# Fitting a minibinder to an insertion element protein

The binder covered a surface made mostly of loops and short strands on its target, an insertion element protein from Actinomycetota. An extended stretch at the start of the target chain led into a patch built around a phenylalanine and a tryptophan, bordered by charged residues and a histidine-bearing loop.

Target sequence: MSERAVPFHCPYCGEEDLRPHEVLSENGEVHSPHGTWECRACLRAFSLKMLGLVRPSTAAPGAPS

Starting binder: SLPVELLDAKRVSDDIVEIRLRNKGKPVIVYNELKDANGNIVSAKLVILERGEHIVDMKGKGAKTVRVYMFWDEDPSPDRSKAILVADVPIN

The predicted pose of the binder on its target:
């Protein structure tokens, strides 16, 4: 049985309908250079950036020198 | 070939479209759009697609087609010029 994919949610209102926030340039081209999204429900635009996977513990000897 | 493929897109009710996707590779970001007959976006959904087969339920009243894009990493910062078209098909 296939599992349901988990969607991203608007961090402000919790709704799921997120669309790329697009800006028209002077030549009519659409772009989103910072990967901005807009929530269809609350109309807020924001950017998202996944920074990588975190580790639950940093117990390894990586202490500052 | 692309690691993400659209297996099926079917209307399960007046309001709901069910999309089935398969990812053969590492987790990636997938952006899904449903469009009506005029090309207007009815709804969209952004997911992290893990390896395996997955279901995406979307509000789809009036929707006629589904368009699916992937982005190579788990970065939810997609640039439309870097979005990779996976499928653009009618809803069954």
């Amino acid at each position: 049985m296939s599992e349901r994919a988990v969607p991203f949610h608007c961090p402000y209102c919790g709704e799921e309908d997120l669309r790329p926030h697009e800006v028209l340039s002077e030549n009519g081209e659409v772009h989103s250079p910072h990967g901005t999204w807009e929530c269809r429900a609350c109309l807020r635009a924001f950017s998202l950036k996944m920074l990588g996977l975190v580790r639950p513990s940093t117990a390894a000897p990586g202490a500052p020198s | 070939s692309l690691p993400v493929e659209l297996l099926d897109a079917k209307r399960v009710s007046d309001d709901i479209v069910e999309i089935r996707l398969r990812n053969k590779g590492k987790p990636v970001i997938v952006y899904n759009e449903l469009k009506d007959a005029n090309g207007n976006i009815v709804s969209a959904k952004l997911v992290i697609l893990e390896r395996g087969e997955h279901i995406v339920d979307m509000k789809g009243k009036g929707a006629k087609t589904v368009r699916v894009y992937m982005f190579w990493d788990e970065d939810p910062s997609p640039d439309r010029s870097k979005a990779i078209l996976v499928a653009d098909v009618p809803i069954n």

All structures were computer models, and each effect on binding was predicted from them rather than measured.

At the start, binder strands 4 and 5 made backbone hydrogen bonds with target E3, A5 and F8. The binder loop spanning residues 74 to 80 lay across target W37 and its neighbours.

## Round 1: L49M and I55N

With the starting design as the baseline, L49M with I55N lowered predicted affinity. On strand 4, residue 49 lost a glancing contact with target A5. On strand 5, N55 kept the backbone bonds to target E3 and A5 but lost isoleucine's packing against S2. Asparagine generally suits strands less well, though either mutation could have been responsible.

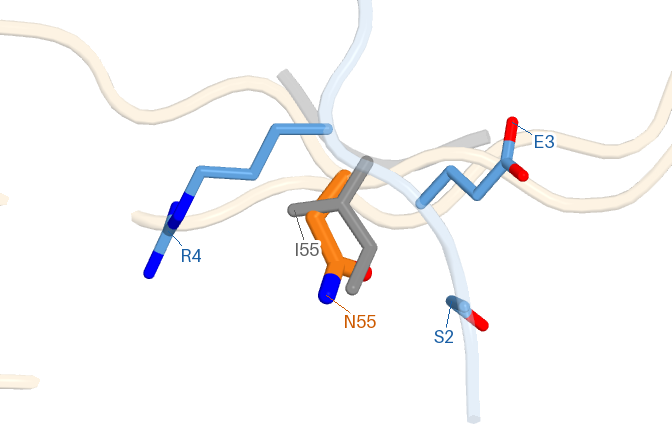
I55N, with the old side chain in gray, the new one in orange and target S2, E3 and R4 in blue. Dashes in these pictures mark polar contacts in a single prediction; the discussion ignores those that don't recur across predictions.

## Round 2: S77N and R80K

The S77N and R80K variant behaved in the models much like the starting design. Serine had only brushed the target, whereas N77 packed against target H34 and hydrogen-bonded to it. Further along the loop, K80 gave up arginine's salt bridge to target E22. A gain may have cancelled a loss, and neither mutation was kept.

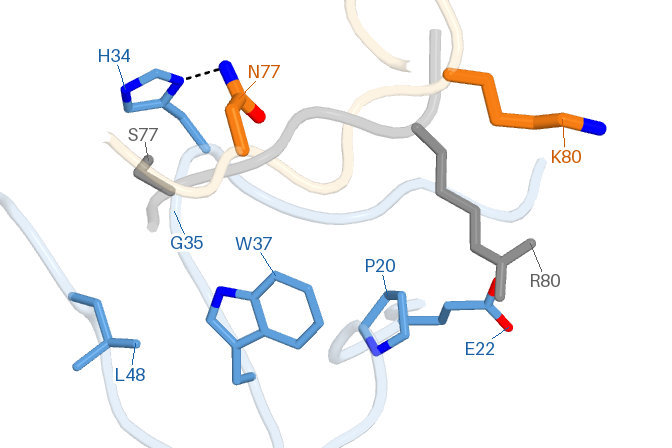
S77N and R80K with target P20, E22, H34, G35, W37 and L48.

## Round 3: S77D

Versus the starting design, S77D was predicted to be the stronger binder. Replacing serine's loose contacts, aspartate settled against target H34 and G35, hydrogen-bonding to the histidine and the glycine backbone. Binder P78 also gained packing against target P20 and G35, so the short hydrogen-bond acceptor probably helped seat the loop. This became the working design.

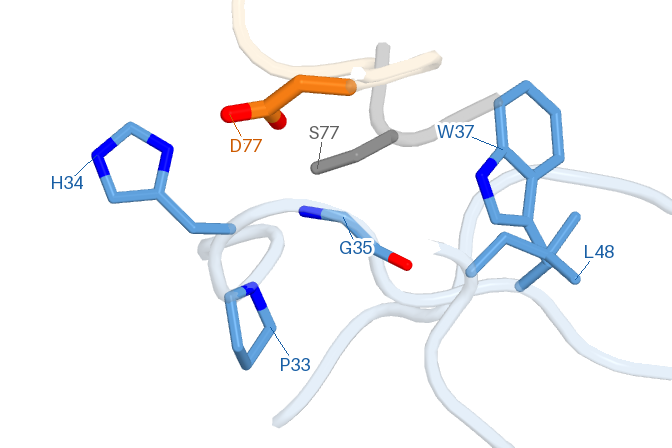
S77D with target P33, H34, G35, W37 and L48.

## Round 4: D79T

Within the binder loop, D79T greatly decreased predicted affinity. Aspartate had only grazed target S32, and threonine found no lasting partner. Farther away, binder I41 and A44 lost backbone hydrogen bonds to target R19 and D17, suggesting that the whole binder had shifted.

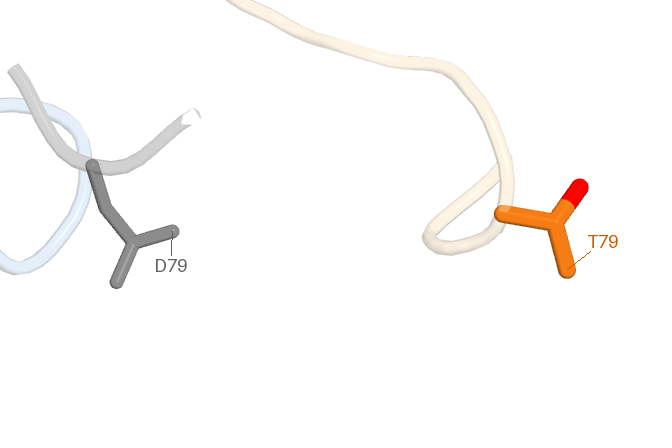
D79T, with the old binder laid onto the new pose and no target residue near enough to draw.

## Round 5: I29F

Against the working design, I29F on strand 3 lowered predicted affinity. Both side chains rested against target F8, but with phenylalanine present, binder I48 lost its own packing there. The larger ring apparently rearranged an existing contact without finding a new partner.

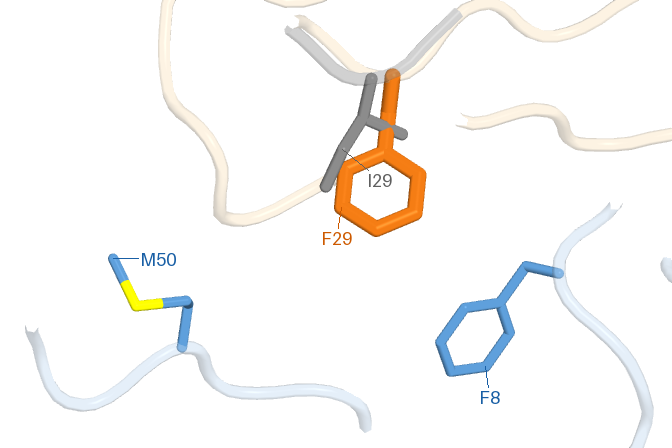
I29F with target F8 and M50.

## Round 6: R80Y

Variant R80Y behaved as an improved binder in the models. In the working design, arginine no longer held any steady target contact, while tyrosine packed against target P20 and S32. Aromatic rings sit well against proline, which may explain the gain.

The loop also resettled. Binder P76 moved from target W37 and L48 to M50, and binder D77 traded its hydrogen bond to target H34 for packing against L48 and K49. R80Y was carried forward with S77D.

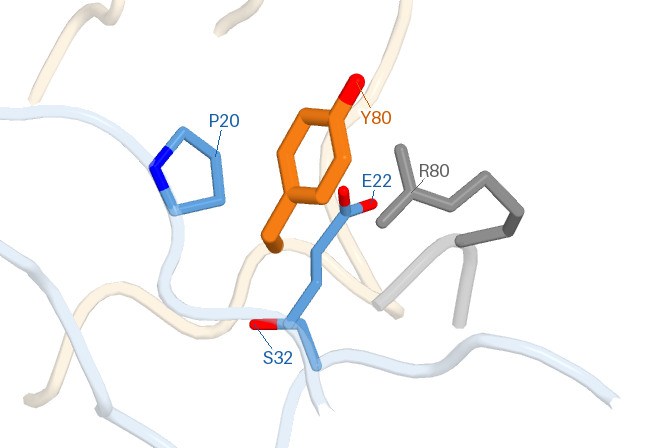
R80Y with target P20, E22 and S32, the old binder laid onto the new pose.

## Round 7: P78W

Versus the working design, P78W was predicted to be the weaker binder. Proline had packed against target W37 and L48 and made a backbone hydrogen bond to W37. Tryptophan kept L48 and reached target F8 and M50 but left W37, while binder P76 and D77 lost their holds on M50. Its bulk seems to have displaced the loop.

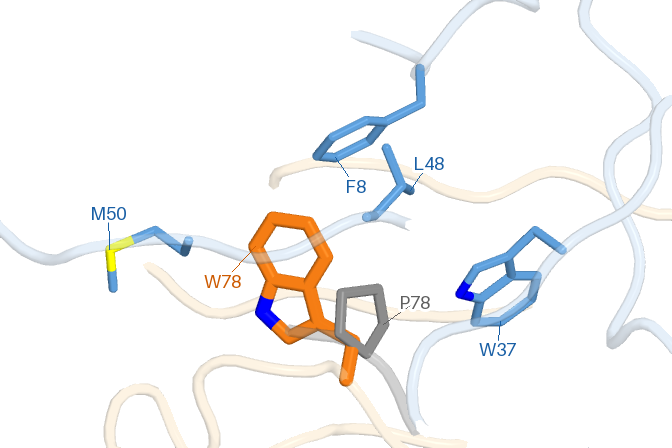
P78W with target F8, W37, L48 and M50.

## Round 8: I41W and Y80M

Together, the loop mutations I41W and Y80M sharply decreased computed affinity. W41 still lay against target R19 but lacked the backbone hydrogen bond to it. M80 kept target P20 and exchanged S32 for W37, and binder D77 came away from target L48. The cost could not be assigned to either mutation alone.

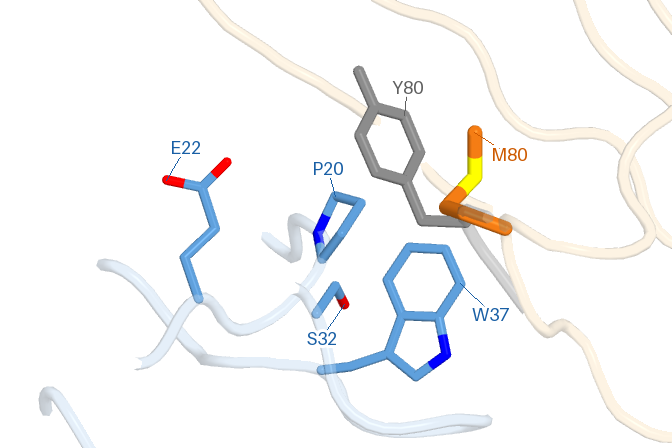
Y80M with target P20, E22, S32 and W37.

## Round 9: I41V

I41V kept predicted affinity at about the level of the working design. Valine preserved both the packing and the backbone hydrogen bond with target R19, so isoleucine's extra carbon appeared to contribute little. The working design retained I41.

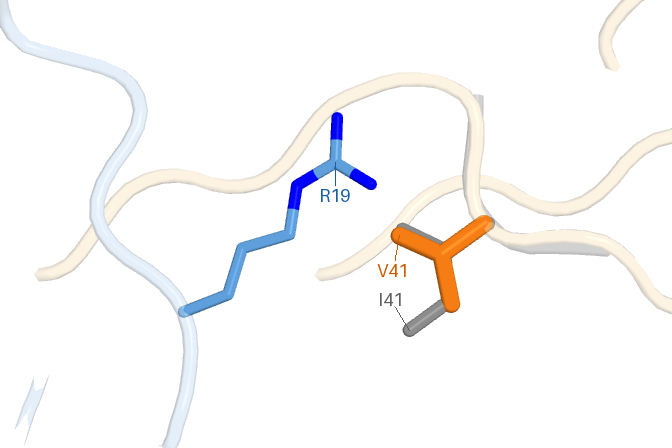
I41V with target R19.

## Round 10: D79N

Variant D79N behaved as a severely compromised binder in the models. By now, D79 packed against target H34 and hydrogen-bonded to it. Asparagine kept neither contact, and binder D77 lost target L48. Since the two side chains are nearly the same size, charge or hydrogen-bonding pattern probably mattered in this version of the loop.

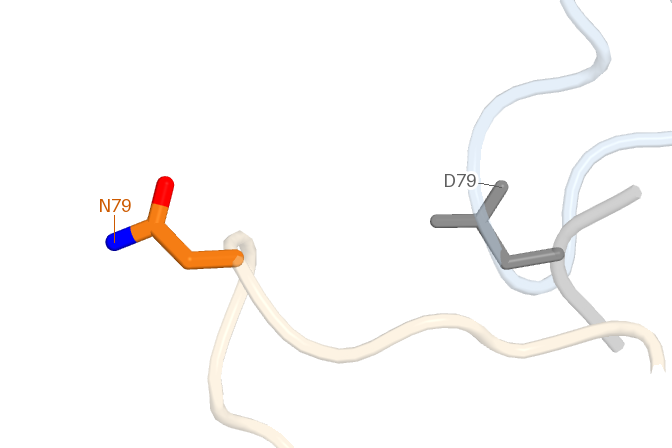
D79N, with the old binder laid onto the new pose and no target residue within drawing range.

## Round 11: I41V and D79T

Versus the working design, I41V with D79T was predicted to bind far more weakly. The original residues had engaged target R19 and H34, respectively, but the variant could not be placed reliably, so its contacts were unknown. I41V had been neutral alone, which cast suspicion on D79T.

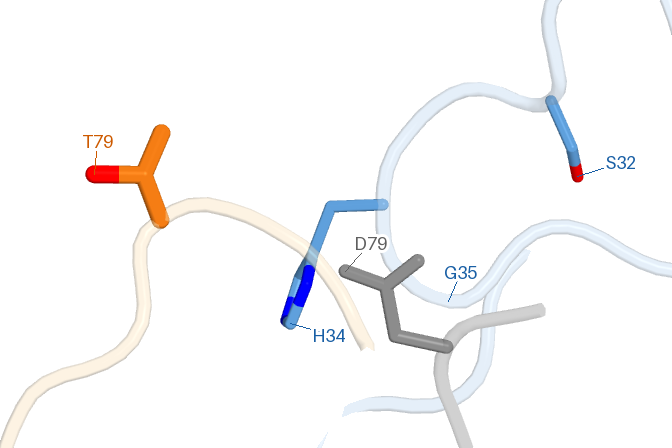
D79T with target S32, H34 and G35, the variant laid onto the earlier design's pose.

## Round 12: D79T

On its own, D79T greatly decreased the working design's predicted affinity. It removed the aspartate that bonded to target H34, and again no trustworthy binding arrangement emerged. The previous round's loss therefore did not require I41V.

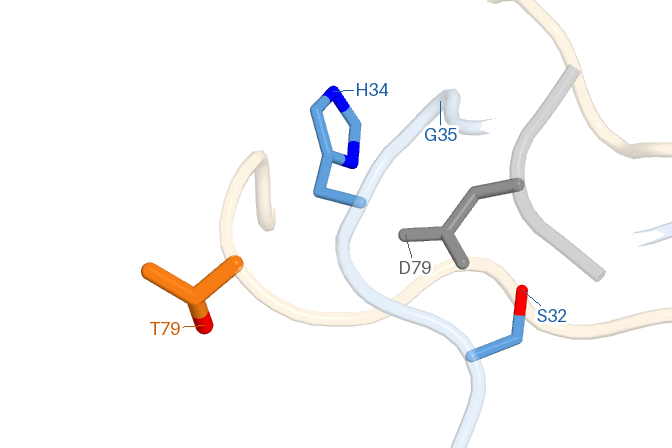
The single D79T variant laid onto the earlier design's pose, with target S32, H34 and G35.

## Round 13: I29F and D79T

With the working design as the baseline, I29F with D79T raised predicted affinity. F29 packed against target F8, as isoleucine had. T79 kept aspartate's packing against target H34 but hydrogen-bonded to the G35 backbone instead, while binder D77 regained H34. Binder V42 lost its backbone bond to target R19, and binder I48 its packing against target F8.

Each mutation had been unfavorable alone, although I29F was tested singly only before R80Y. Perhaps F29 favored a seating in which threonine could reach target G35, but the contacts do not show how. Both mutations were kept.

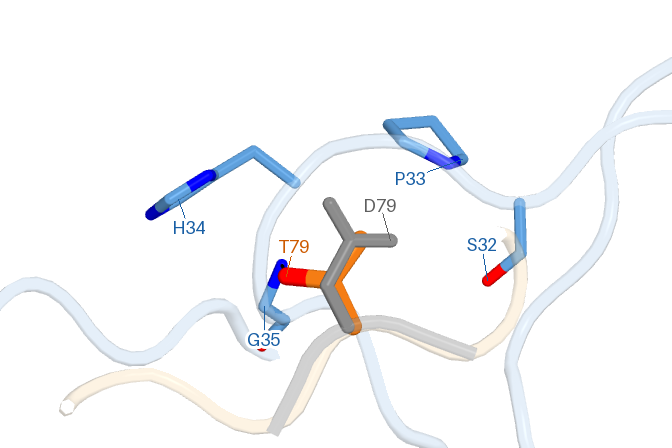
D79T with target S32, P33, H34 and G35.

## Round 14: P78M

Variant P78M behaved as a much poorer binder in the models. Methionine kept proline's packing against target W37 and L48 and the backbone bond to W37, so the contacts do not explain the loss. Proline's rigidity may have shaped the loop, which would also fit the P78W result.

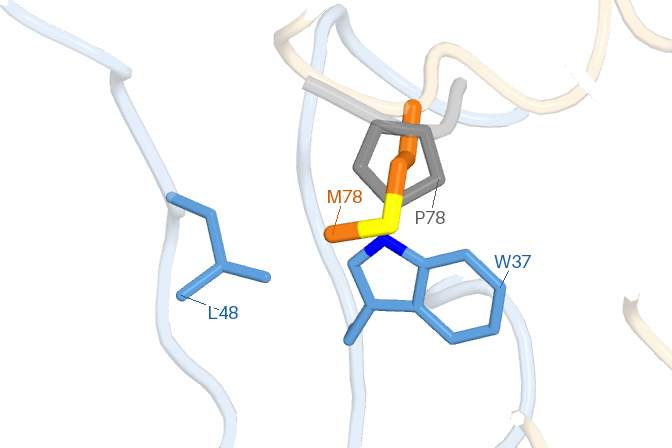
P78M with target W37 and L48.

## Round 15: F71D

Versus the working design, F71D on strand 6 was predicted to be much the weaker binder. Phenylalanine had packed against target W37, whereas aspartate hydrogen-bonded to target H34. Binder F29 gained packing against target L48 and M50, but binder I41, A44 and K45 all lost contacts. A polar bond was probably poor compensation for removing a ring from the tryptophan's surface.

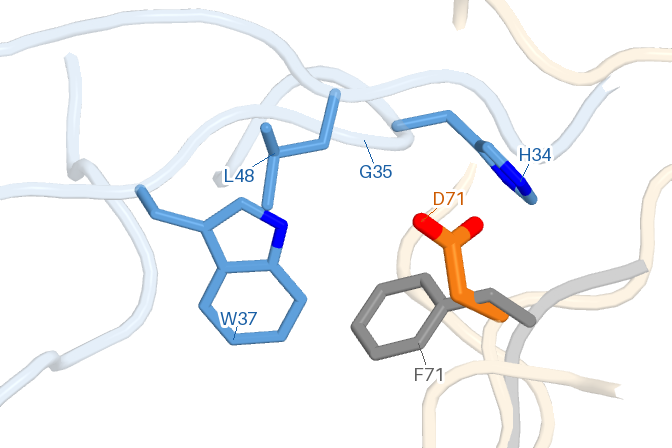
F71D with target H34, G35, W37 and L48, the old binder laid onto the new pose.

## Round 16: Y80D

Within the binder loop, Y80D greatly decreased computed affinity. Tyrosine's packing against target P20 and S32 disappeared, and aspartate made no stable contact. Binder D75 gained a salt bridge to target K49, but binder P76 and D77 lost packing. A short, charged side chain presumably could not cover the proline as the ring had.

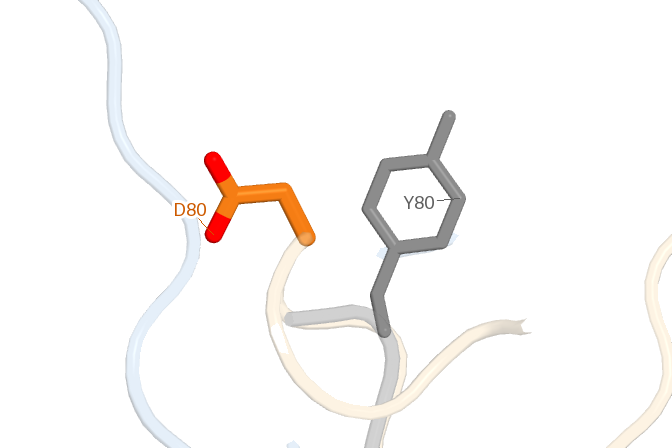
Y80D, with the old binder laid onto the new pose and no target residue close enough to show.

## Round 17: I48M

Relative to the working design, I48M on strand 4 sharply lowered predicted affinity. The main-chain hydrogen bond between this residue and target V6 was lost, and binder H54 let go of target E3 and A5, although binder E53 picked up target S2. Beta-branched isoleucine favors an extended backbone and may have held the strand in position for pairing.

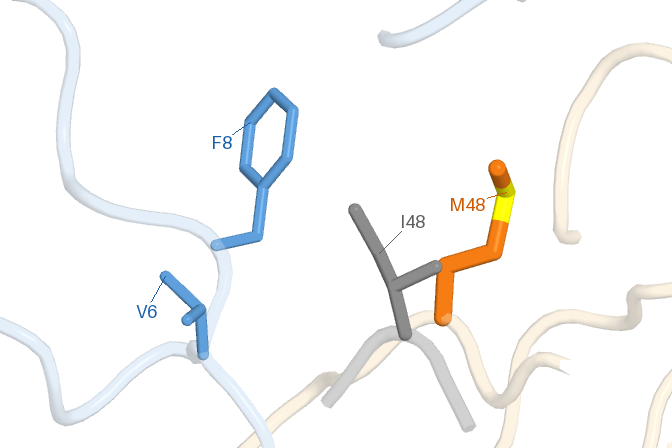
I48M with target V6 and F8.

## What this target wants from a binder

The best design came from round 13 and carried I29F, S77D, D79T and R80Y. It was predicted to bind far better than the start, with a confidently modelled interface.

Final binder: SLPVELLDAKRVSDDIVEIRLRNKGKPVFVYNELKDANGNIVSAKLVILERGEHIVDMKGKGAKTVRVYMFWDEDPDPTYSKAILVADVPIN

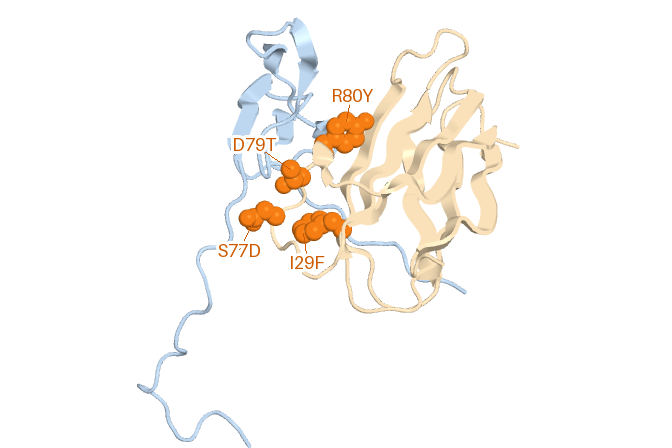
The final complex, with the target in pale blue, the binder in pale orange and side chains changed from the start as orange spheres.

The predictions favor backbone pairing of binder L46, I48 and I55 with target F8, V6, A5 and E3, with isoleucine preferred to methionine at 48. They also favor hydrophobic cover over target F8 and W37, supplied by binder F29, Y31, L46 and F71. Salt bridges from binder K45 and D57 to target E16 and R4 flanked this core but were never tested. At binder position 41, either isoleucine or valine suited target R19.

In the binder loop, the models favor aspartate at 77 near target H34, proline at 78 against target W37 and L48, and tyrosine at 80 over target P20. Position 79 depended on context, with aspartate preferred alongside I29 and threonine succeeding only alongside F29. The predictions argue against swapping the rings at 71 or 80 for aspartate, putting larger side chains at 78, or introducing T79 without F29.